An isoleucine on a helix of HicB, a pilus assembly protein from Acetobacter, sat at the heart of this binding site, with a nanobody (VHH) gathered around it. An acidic loop and nearby strands completed the target surface.

The HicB sequence: MAQQTNGRYVVGSLSCDDAITGFWGETLDDGRYLPRRFDSENEANAAIREMADKTLEAYHRGNMASPSSVDDFTVADASSPIIATMLEETFPDLVQDAPSPTENHPTP

The starting nanobody: QVQLVESGGGLVQAGGSLRLSCAASGFTVSRYFMGWYRQAPGKQRELVAAIFLNLPPNYADFVKGRFTISRGNAKNTVYLQMNSLSVEDTAVYYCATVSHRRPGGPFGTYWGQGTQVTVSS

Predicted structure:
């Protein structure tokens, strides 16, 4: 089974004009829905390729109307302040795991 | 391809106002994450305000209703209206986005050159 790590990289979903519209998430054992993390770009790219391959197989078997392509996704660096902001906005559980309402500052 | 150009910074007295602009080229601001960040000397960059998808604008707690982020889609520009400025707002302000699609690599993050805002007491 794939394990979530506190890796640096995440996978973003792309629109047809290459805007990020969301990120891959994962439900933890405690019920939180958080971004899927990868320790390296290579691991993230391998996951993207695996998803594309599996959806293509499902499409050929008639189990899926439209397969995903590797070009529908990108690897993003979660240590970037920009990506961190986007993750916090799209994953409410990422910022609500603390008891304080004062996590608006970017701190390690 | 992707370019961000900030303008509108300068010297202003405490209590005053400035409007920052971020003119974008190479993409359409209405579809992309757009954020304003600031960096004071010796500090890390911190979020000021951001617009992403159809979510309500995100403002840092220190903004306290004083600043407003908006898109001017006809001019492909993002604005930061800054009111009731204090000396604590003195910083370089950066416009930022993410754009890019490259096989096998990370997406591109783009920062403008920054515009200095200096608030005198």

All structures and binding changes here were computed, not measured. Each mutant was built on the working design, the best so far, and compared with it. Numbering runs sequentially along each chain, without an antibody scheme.

## Mutant 1: positions 52 and 110

The predicted effect of p.Phe52Thr + p.Tyr110Thr on binding was unfavorable. Phe52 in CDR2 had rested against target Met86, Glu89 and Thr90, while Tyr110 in CDR3 only grazed target Ile82. The mutant could not be placed reliably, but lost aromatic packing was a plausible cause.

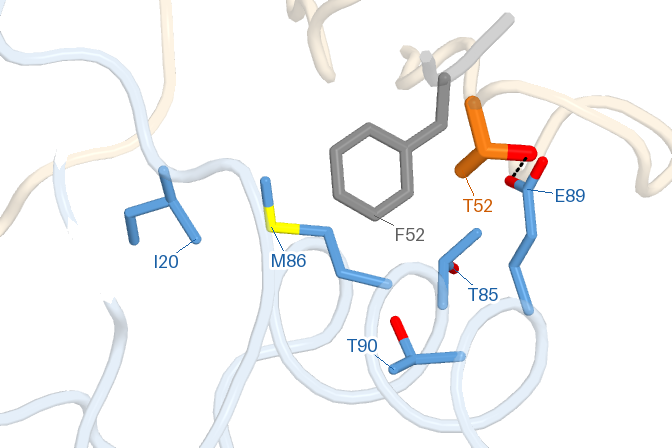
The p.Phe52Thr edit, old side chain gray and new orange, with target residues including Met86, Glu89 and Thr90 in blue. These views use one predicted model apiece and draw its polar contacts as dashes; the discussion ignores those that don't recur across predictions.

## Mutant 2: positions 55 and 107

Following p.Leu55Phe + p.Phe107Ile, the nanobody was predicted to bind about as strongly as before. In CDR2, Phe55 kept target Glu89 and reached Thr90, which the binder's Phe52 let go. In CDR3, Ile107 stayed on target Thr74 and Ala76 but traded Ile83 for Ile20. These exchanges may have balanced out, and neither edit was kept.

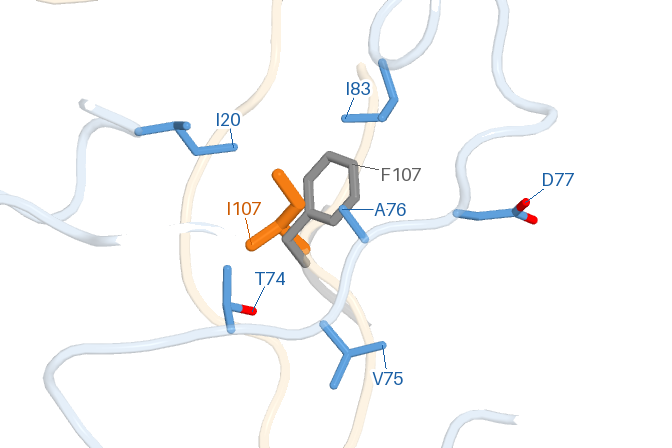
The p.Phe107Ile edit among target Ile20, Thr74, Ala76 and Ile83.

## Mutant 3: positions 52 and 99

The pair p.Phe52Leu + p.Ser99Gly was a predicted loss for binding. Ser99 in CDR3 had made no lasting target contact. With no dependable structure, either reduced packing at 52 or a floppier CDR3 could have been responsible.

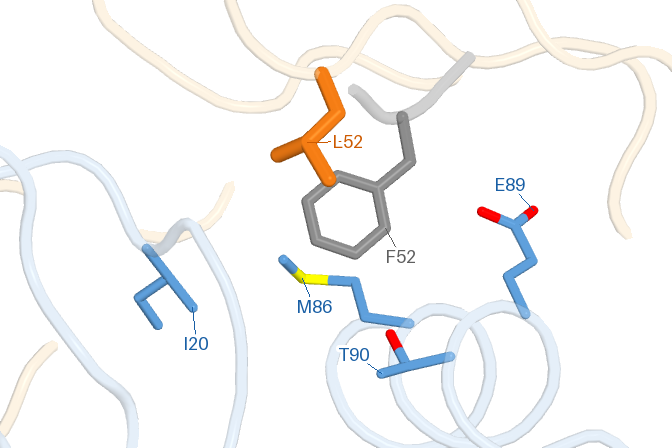
The p.Phe52Leu edit beside target Ile20, Met86, Glu89 and Thr90.

## Mutant 4: position 52

Predicted affinity after p.Phe52Leu alone stood below that of the working design, so the glycine was not needed for a loss. The binding geometry was uncertain, but leucine, though hydrophobic, probably could not replace a broad ring against target Met86 and Thr90.

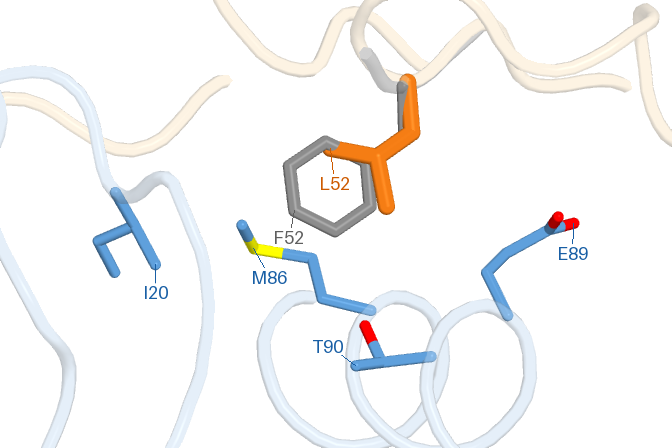
The p.Phe52Leu edit facing target Ile20, Met86, Glu89 and Thr90.

## Mutant 5: positions 53 and 55

For p.Leu53Lys + p.Leu55Arg, the computed call was unfavorable. These CDR2 leucines had touched target Thr21 and Glu89, respectively. No clear bound arrangement emerged; their nonpolar packing may have been worth more than positive charge, even near a glutamate.

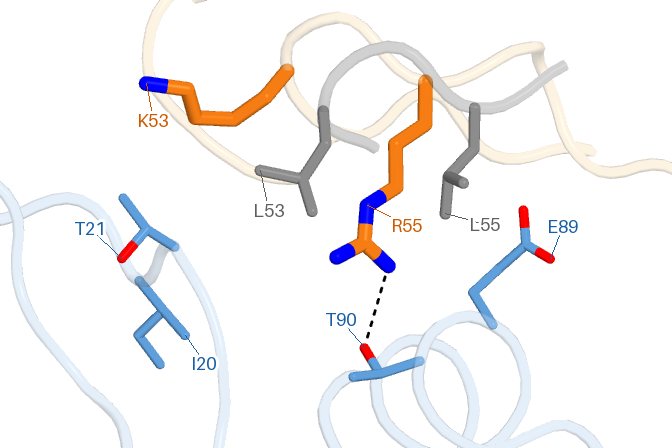
The edits p.Leu53Lys + p.Leu55Arg near target Ile20, Thr21, Glu89 and Thr90.

## Mutant 6: positions 58 and 100

Following p.Asn58Arg + p.His100Ala, the nanobody was predicted to bind more strongly. In CDR2, Asn58 had hydrogen-bonded to target Glu89; the longer, positive arginine lay against both Glu88 and Glu89 and formed a salt bridge with Glu88. In CDR3, His100 had only brushed target Asp18, whereas alanine settled against it with a hydrogen bond between their backbones.

The binder's Phe52 lost contact with target Glu89, apparently an affordable price. Either edit could have supplied the gain, and both entered the working design.

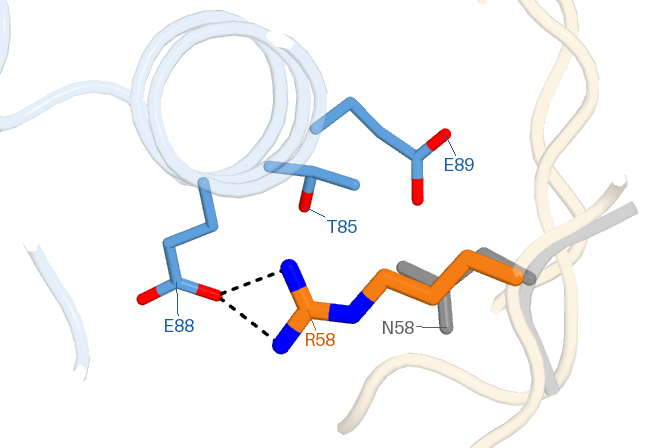
The p.Asn58Arg edit alongside target Thr85, Glu88 and Glu89.

## Mutant 7: position 33

The edit p.Phe33Lys was a large predicted loss for binding. Phe33 in CDR1 had covered Ile82, Thr85 and Met86 on the target helix. The mutant's placement was unreliable, but a flexible, charged side chain probably suited this largely nonpolar patch poorly.

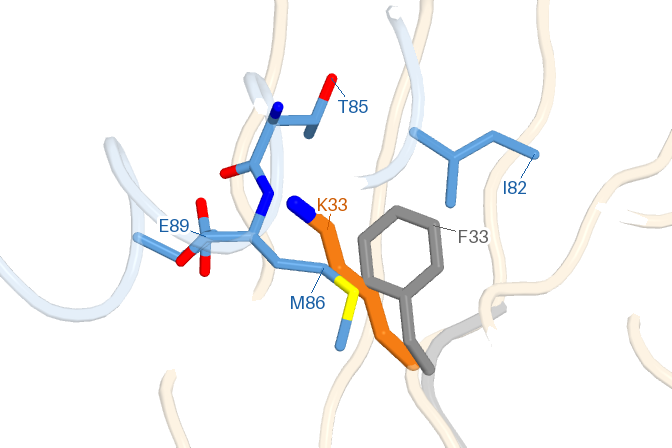
The p.Phe33Lys mutant laid onto the earlier design's pose, with target Ile82, Thr85, Met86 and Glu89.

## Mutant 8: positions 33 and 109

Modelled affinity after p.Phe33Val + p.Thr109His stood far below that of the working design. Both Phe33 and CDR3's Thr109 had leaned on target Ile82. Valine may have left a gap, or histidine may have crowded the helix; there was no trustworthy complex to decide between them.

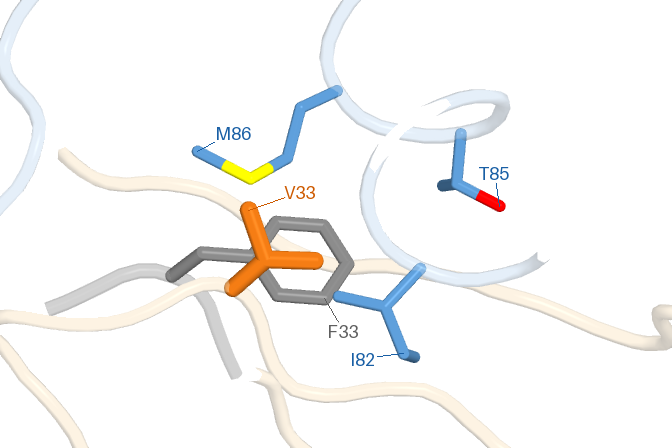
The p.Phe33Val edit opposite target Ile82, Thr85 and Met86.

## Mutant 9: positions 97 and 110

The prediction for p.Thr97Ile + p.Tyr110Trp was strongly unfavorable. Both original CDR3 residues had merely skimmed target Ile82, and the mutant had no well-defined binding mode. The contacts did not explain so large a drop.

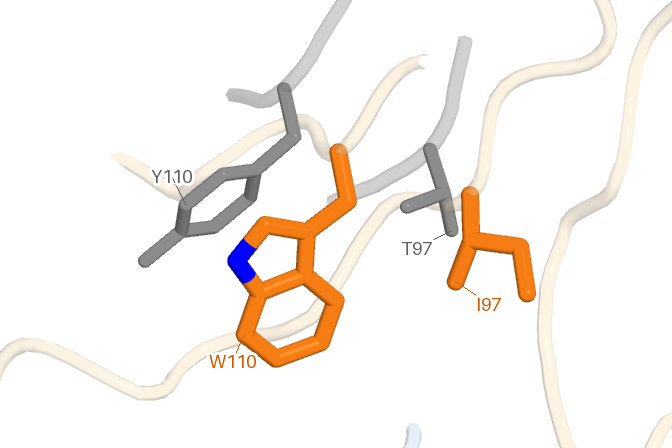
The edits p.Thr97Ile + p.Tyr110Trp, with no target residue close enough to draw.

## Mutant 10: positions 33 and 58

With p.Phe33Tyr + p.Arg58Tyr, the nanobody was expected to bind far more weakly. One edit added a hydroxyl to the ring facing target Ile82 and Met86, and the other removed the charge that paired with target Glu88. Either could have hurt, and the new contacts remained uncertain.

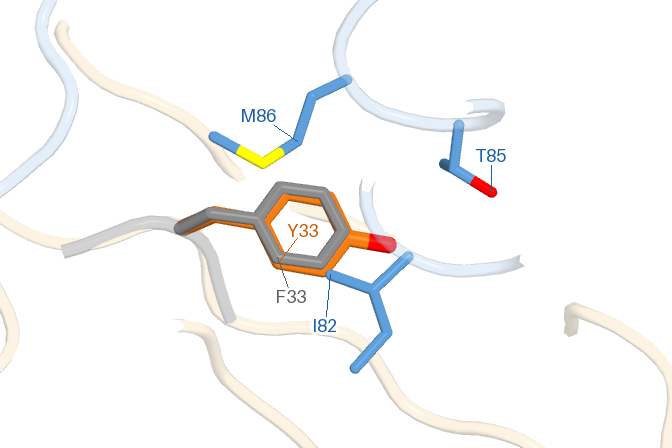
The p.Phe33Tyr edit next to target Ile82, Thr85 and Met86.

## Mutant 11: positions 52 and 58

Together, p.Phe52Ala + p.Arg58Asn were a large computed loss for binding. They removed a ring that by then touched target Ile20, Met86 and Thr90, along with the salt bridge to Glu88. The mutant could not be positioned with confidence, perhaps because CDR2 had given up both holds.

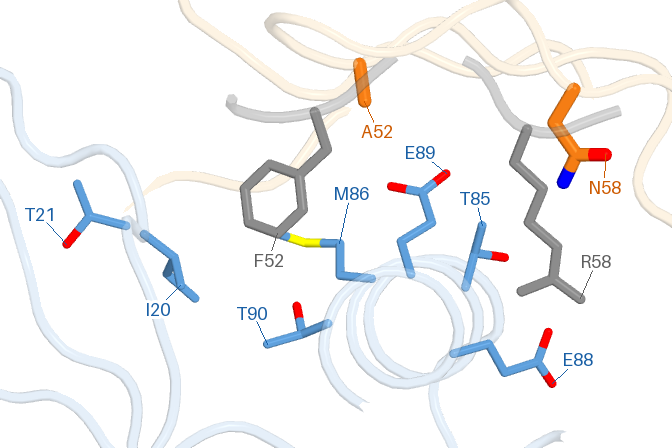
The edits p.Phe52Ala + p.Arg58Asn with target Ile20, Met86, Glu88, Glu89 and Thr90.

## Mutant 12: position 106

Predicted affinity after p.Pro106Leu stood roughly level with that of the working design. The CDR3 proline had no consistent partner, while leucine reached target Tyr9 and Glu41. Meanwhile the binder's Phe52 slipped off target Ile20, possibly offsetting the new packing. The working design stayed unchanged.

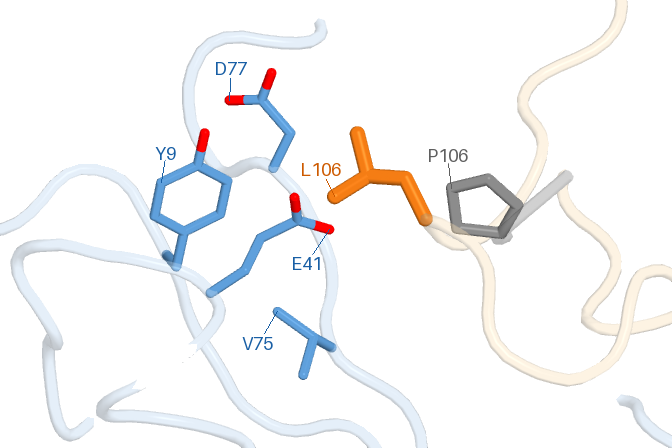
The p.Pro106Leu edit near target Tyr9, Glu41, Val75 and Asp77.

## Mutant 13: positions 96 and 100

The computed verdict on p.Ala96Leu + p.Ala100Trp was strongly unfavorable. These CDR3 alanines had sat against target Ile82 and Asp18, respectively, with Ala100 close enough for a backbone hydrogen bond. Extra bulk probably did not fit at one or both sites, although no reliable structure confirmed this.

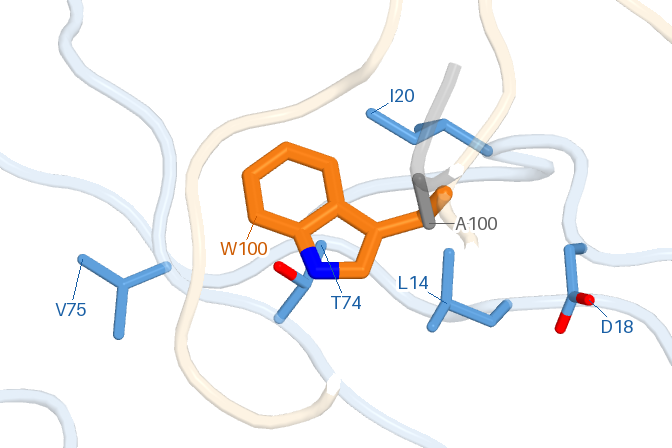
The p.Ala100Trp edit among target Leu14, Asp18, Ile20, Thr74 and Val75.

## Mutant 14: positions 106 and 109

Following p.Pro106Leu + p.Thr109Asp, predicted binding was stronger. Asp109 preserved threonine's packing against target Ile82 and added a hydrogen bond to Ser80, just before the helix, a natural setting for a carboxylate. Leu106 found no steady partner this time, and the binder's Arg101 lost a salt bridge to target Asp18.

Since the leucine alone had been neutral, aspartate probably made the difference, by itself or in combination. Both edits were carried forward.

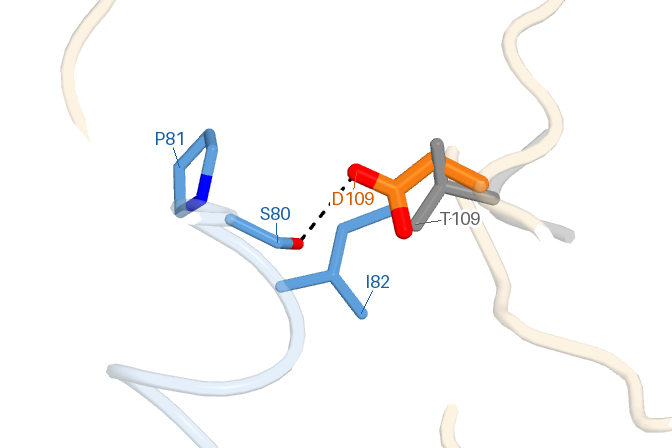
The p.Thr109Asp edit beside target Ser80, Pro81 and Ile82.

## Mutant 15: positions 32 and 55

The combination p.Tyr32Asp + p.Leu55Gly was a large predicted loss for binding. Tyr32 in CDR1 had hydrogen-bonded to the backbone of target Asp17 and lain across Asp18 and Ala19. Aspartate may have been repelled by this acidic loop, while glycine removed the side chain touching target Glu89. The resulting complex was too uncertain to interpret.

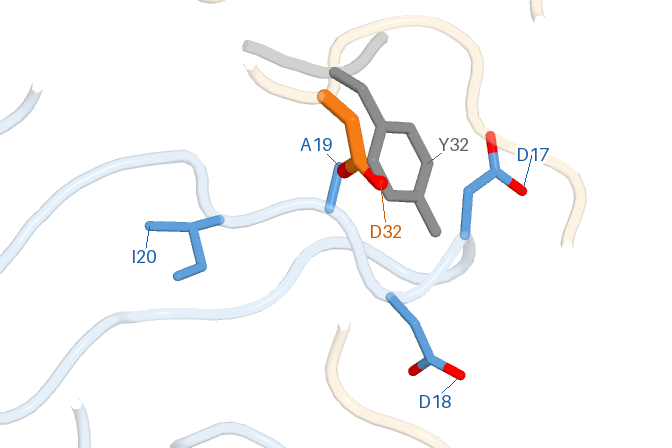
The p.Tyr32Asp edit by target Asp17, Asp18, Ala19 and Ile20.

## Mutant 16: positions 31 and 33

Computed affinity after p.Arg31Lys + p.Phe33Trp fell below that of the working design. In CDR1, Lys31 kept the salt bridge to target Asp17, and Trp33 retained the helix packing while adding a hydrogen bond to target Glu89. The binder's Arg101 also regained its salt bridge.

However, binder Arg58, Ala100 and Arg102 lost packing against target Glu88, Thr74 and Asp18, respectively. Attractive local contacts may have come at the expense of the wider fit.

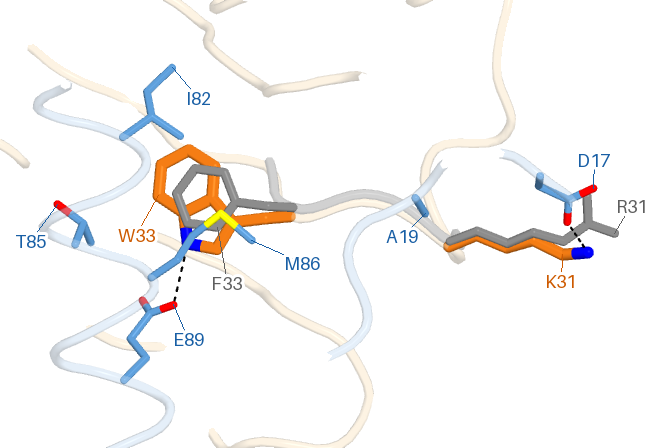
The edits p.Arg31Lys + p.Phe33Trp with target Asp17, Ile82, Thr85, Met86 and Glu89.

## Mutant 17: position 32

For p.Tyr32Lys, the predicted effect was unfavorable. Lysine still touched target Ala19, but its hydrogen bond went to the backbone of Asp18 instead of Asp17. Binder Arg31 lost its salt bridge to target Asp17, and binder Leu55 and Ala100 lost some packing. New contacts from binder Leu106 and Phe107 apparently could not compensate, suggesting that this loop favored tyrosine's shape even over a complementary charge.

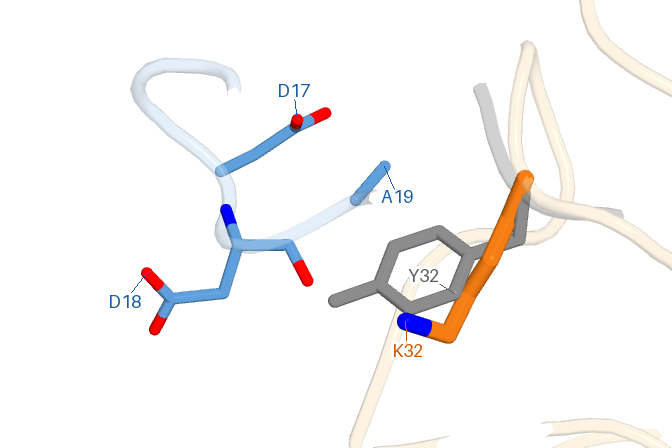
The p.Tyr32Lys edit facing target Asp17, Asp18 and Ala19.

## Mutant 18: position 107

Following p.Phe107Ala, the nanobody was predicted to bind far more strongly. The ring had rested on target Ile20 and Ala76; alanine instead made a backbone-to-backbone hydrogen bond with Val75 in a target strand. The neighboring Leu106 gained packing against target Tyr9, Glu41 and Val75.

Removing bulk probably let CDR3 lie closer to the strand, which the larger isoleucine in mutant 2 may not have allowed. The edit was kept.

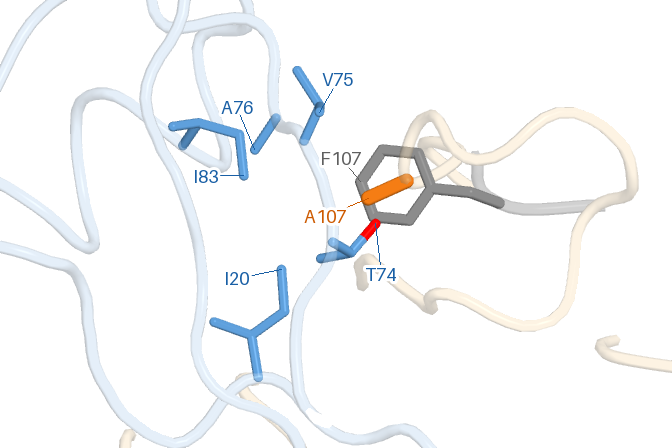
The p.Phe107Ala edit alongside target Ile20, Thr74, Val75, Ala76 and Ile83.

## What HicB wanted from a binder

Mutant 18 was the best design overall, with a confidently modelled interface and predicted binding far above the start. It carried p.Asn58Arg + p.His100Ala + p.Pro106Leu + p.Phe107Ala + p.Thr109Asp.

Its sequence: QVQLVESGGGLVQAGGSLRLSCAASGFTVSRYFMGWYRQAPGKQRELVAAIFLNLPPRYADFVKGRFTISRGNAKNTVYLQMNSLSVEDTAVYYCATVSARRPGGLAGDYWGQGTQVTVSS

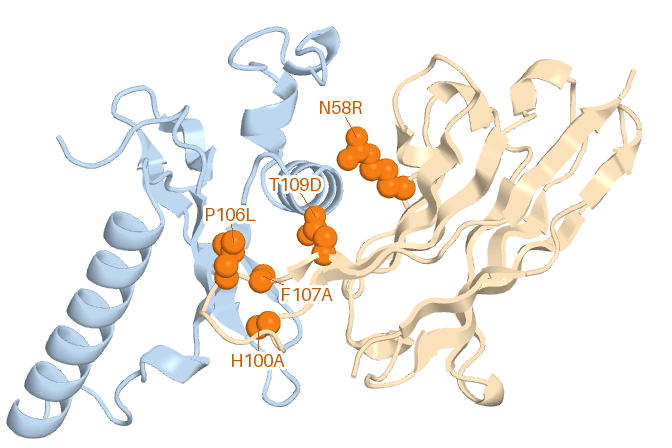
The whole final complex, target pale blue and binder pale orange, with side chains that differ from the start as orange spheres.

The predictions favored a hydrophobic cover over target Ile82 and Met86, with phenylalanine at binder positions 33 and 52. Binder Ala96 and Val98, and framework Tyr37, Leu47 and Trp111, completed the grip on that helix, though none was tested alone. Around it, the preferred design matched binder Arg58 to target Glu88 and Glu89, binder Asp109 to target Ser80, and binder Arg31 and Tyr32 to the acidic loop.

In CDR3, the predictions favored small side chains at 100 and 107, where the backbone could bond to target Asp18 and Val75, with a leucine at 106 packing alongside. They disfavored shrinking the binder's Phe52 or replacing its Phe33 or Tyr32. On the evidence of paired edits only, they also argued against positive charges at 53 and 55 and extra bulk at 96 and 100 or at 97 and 110.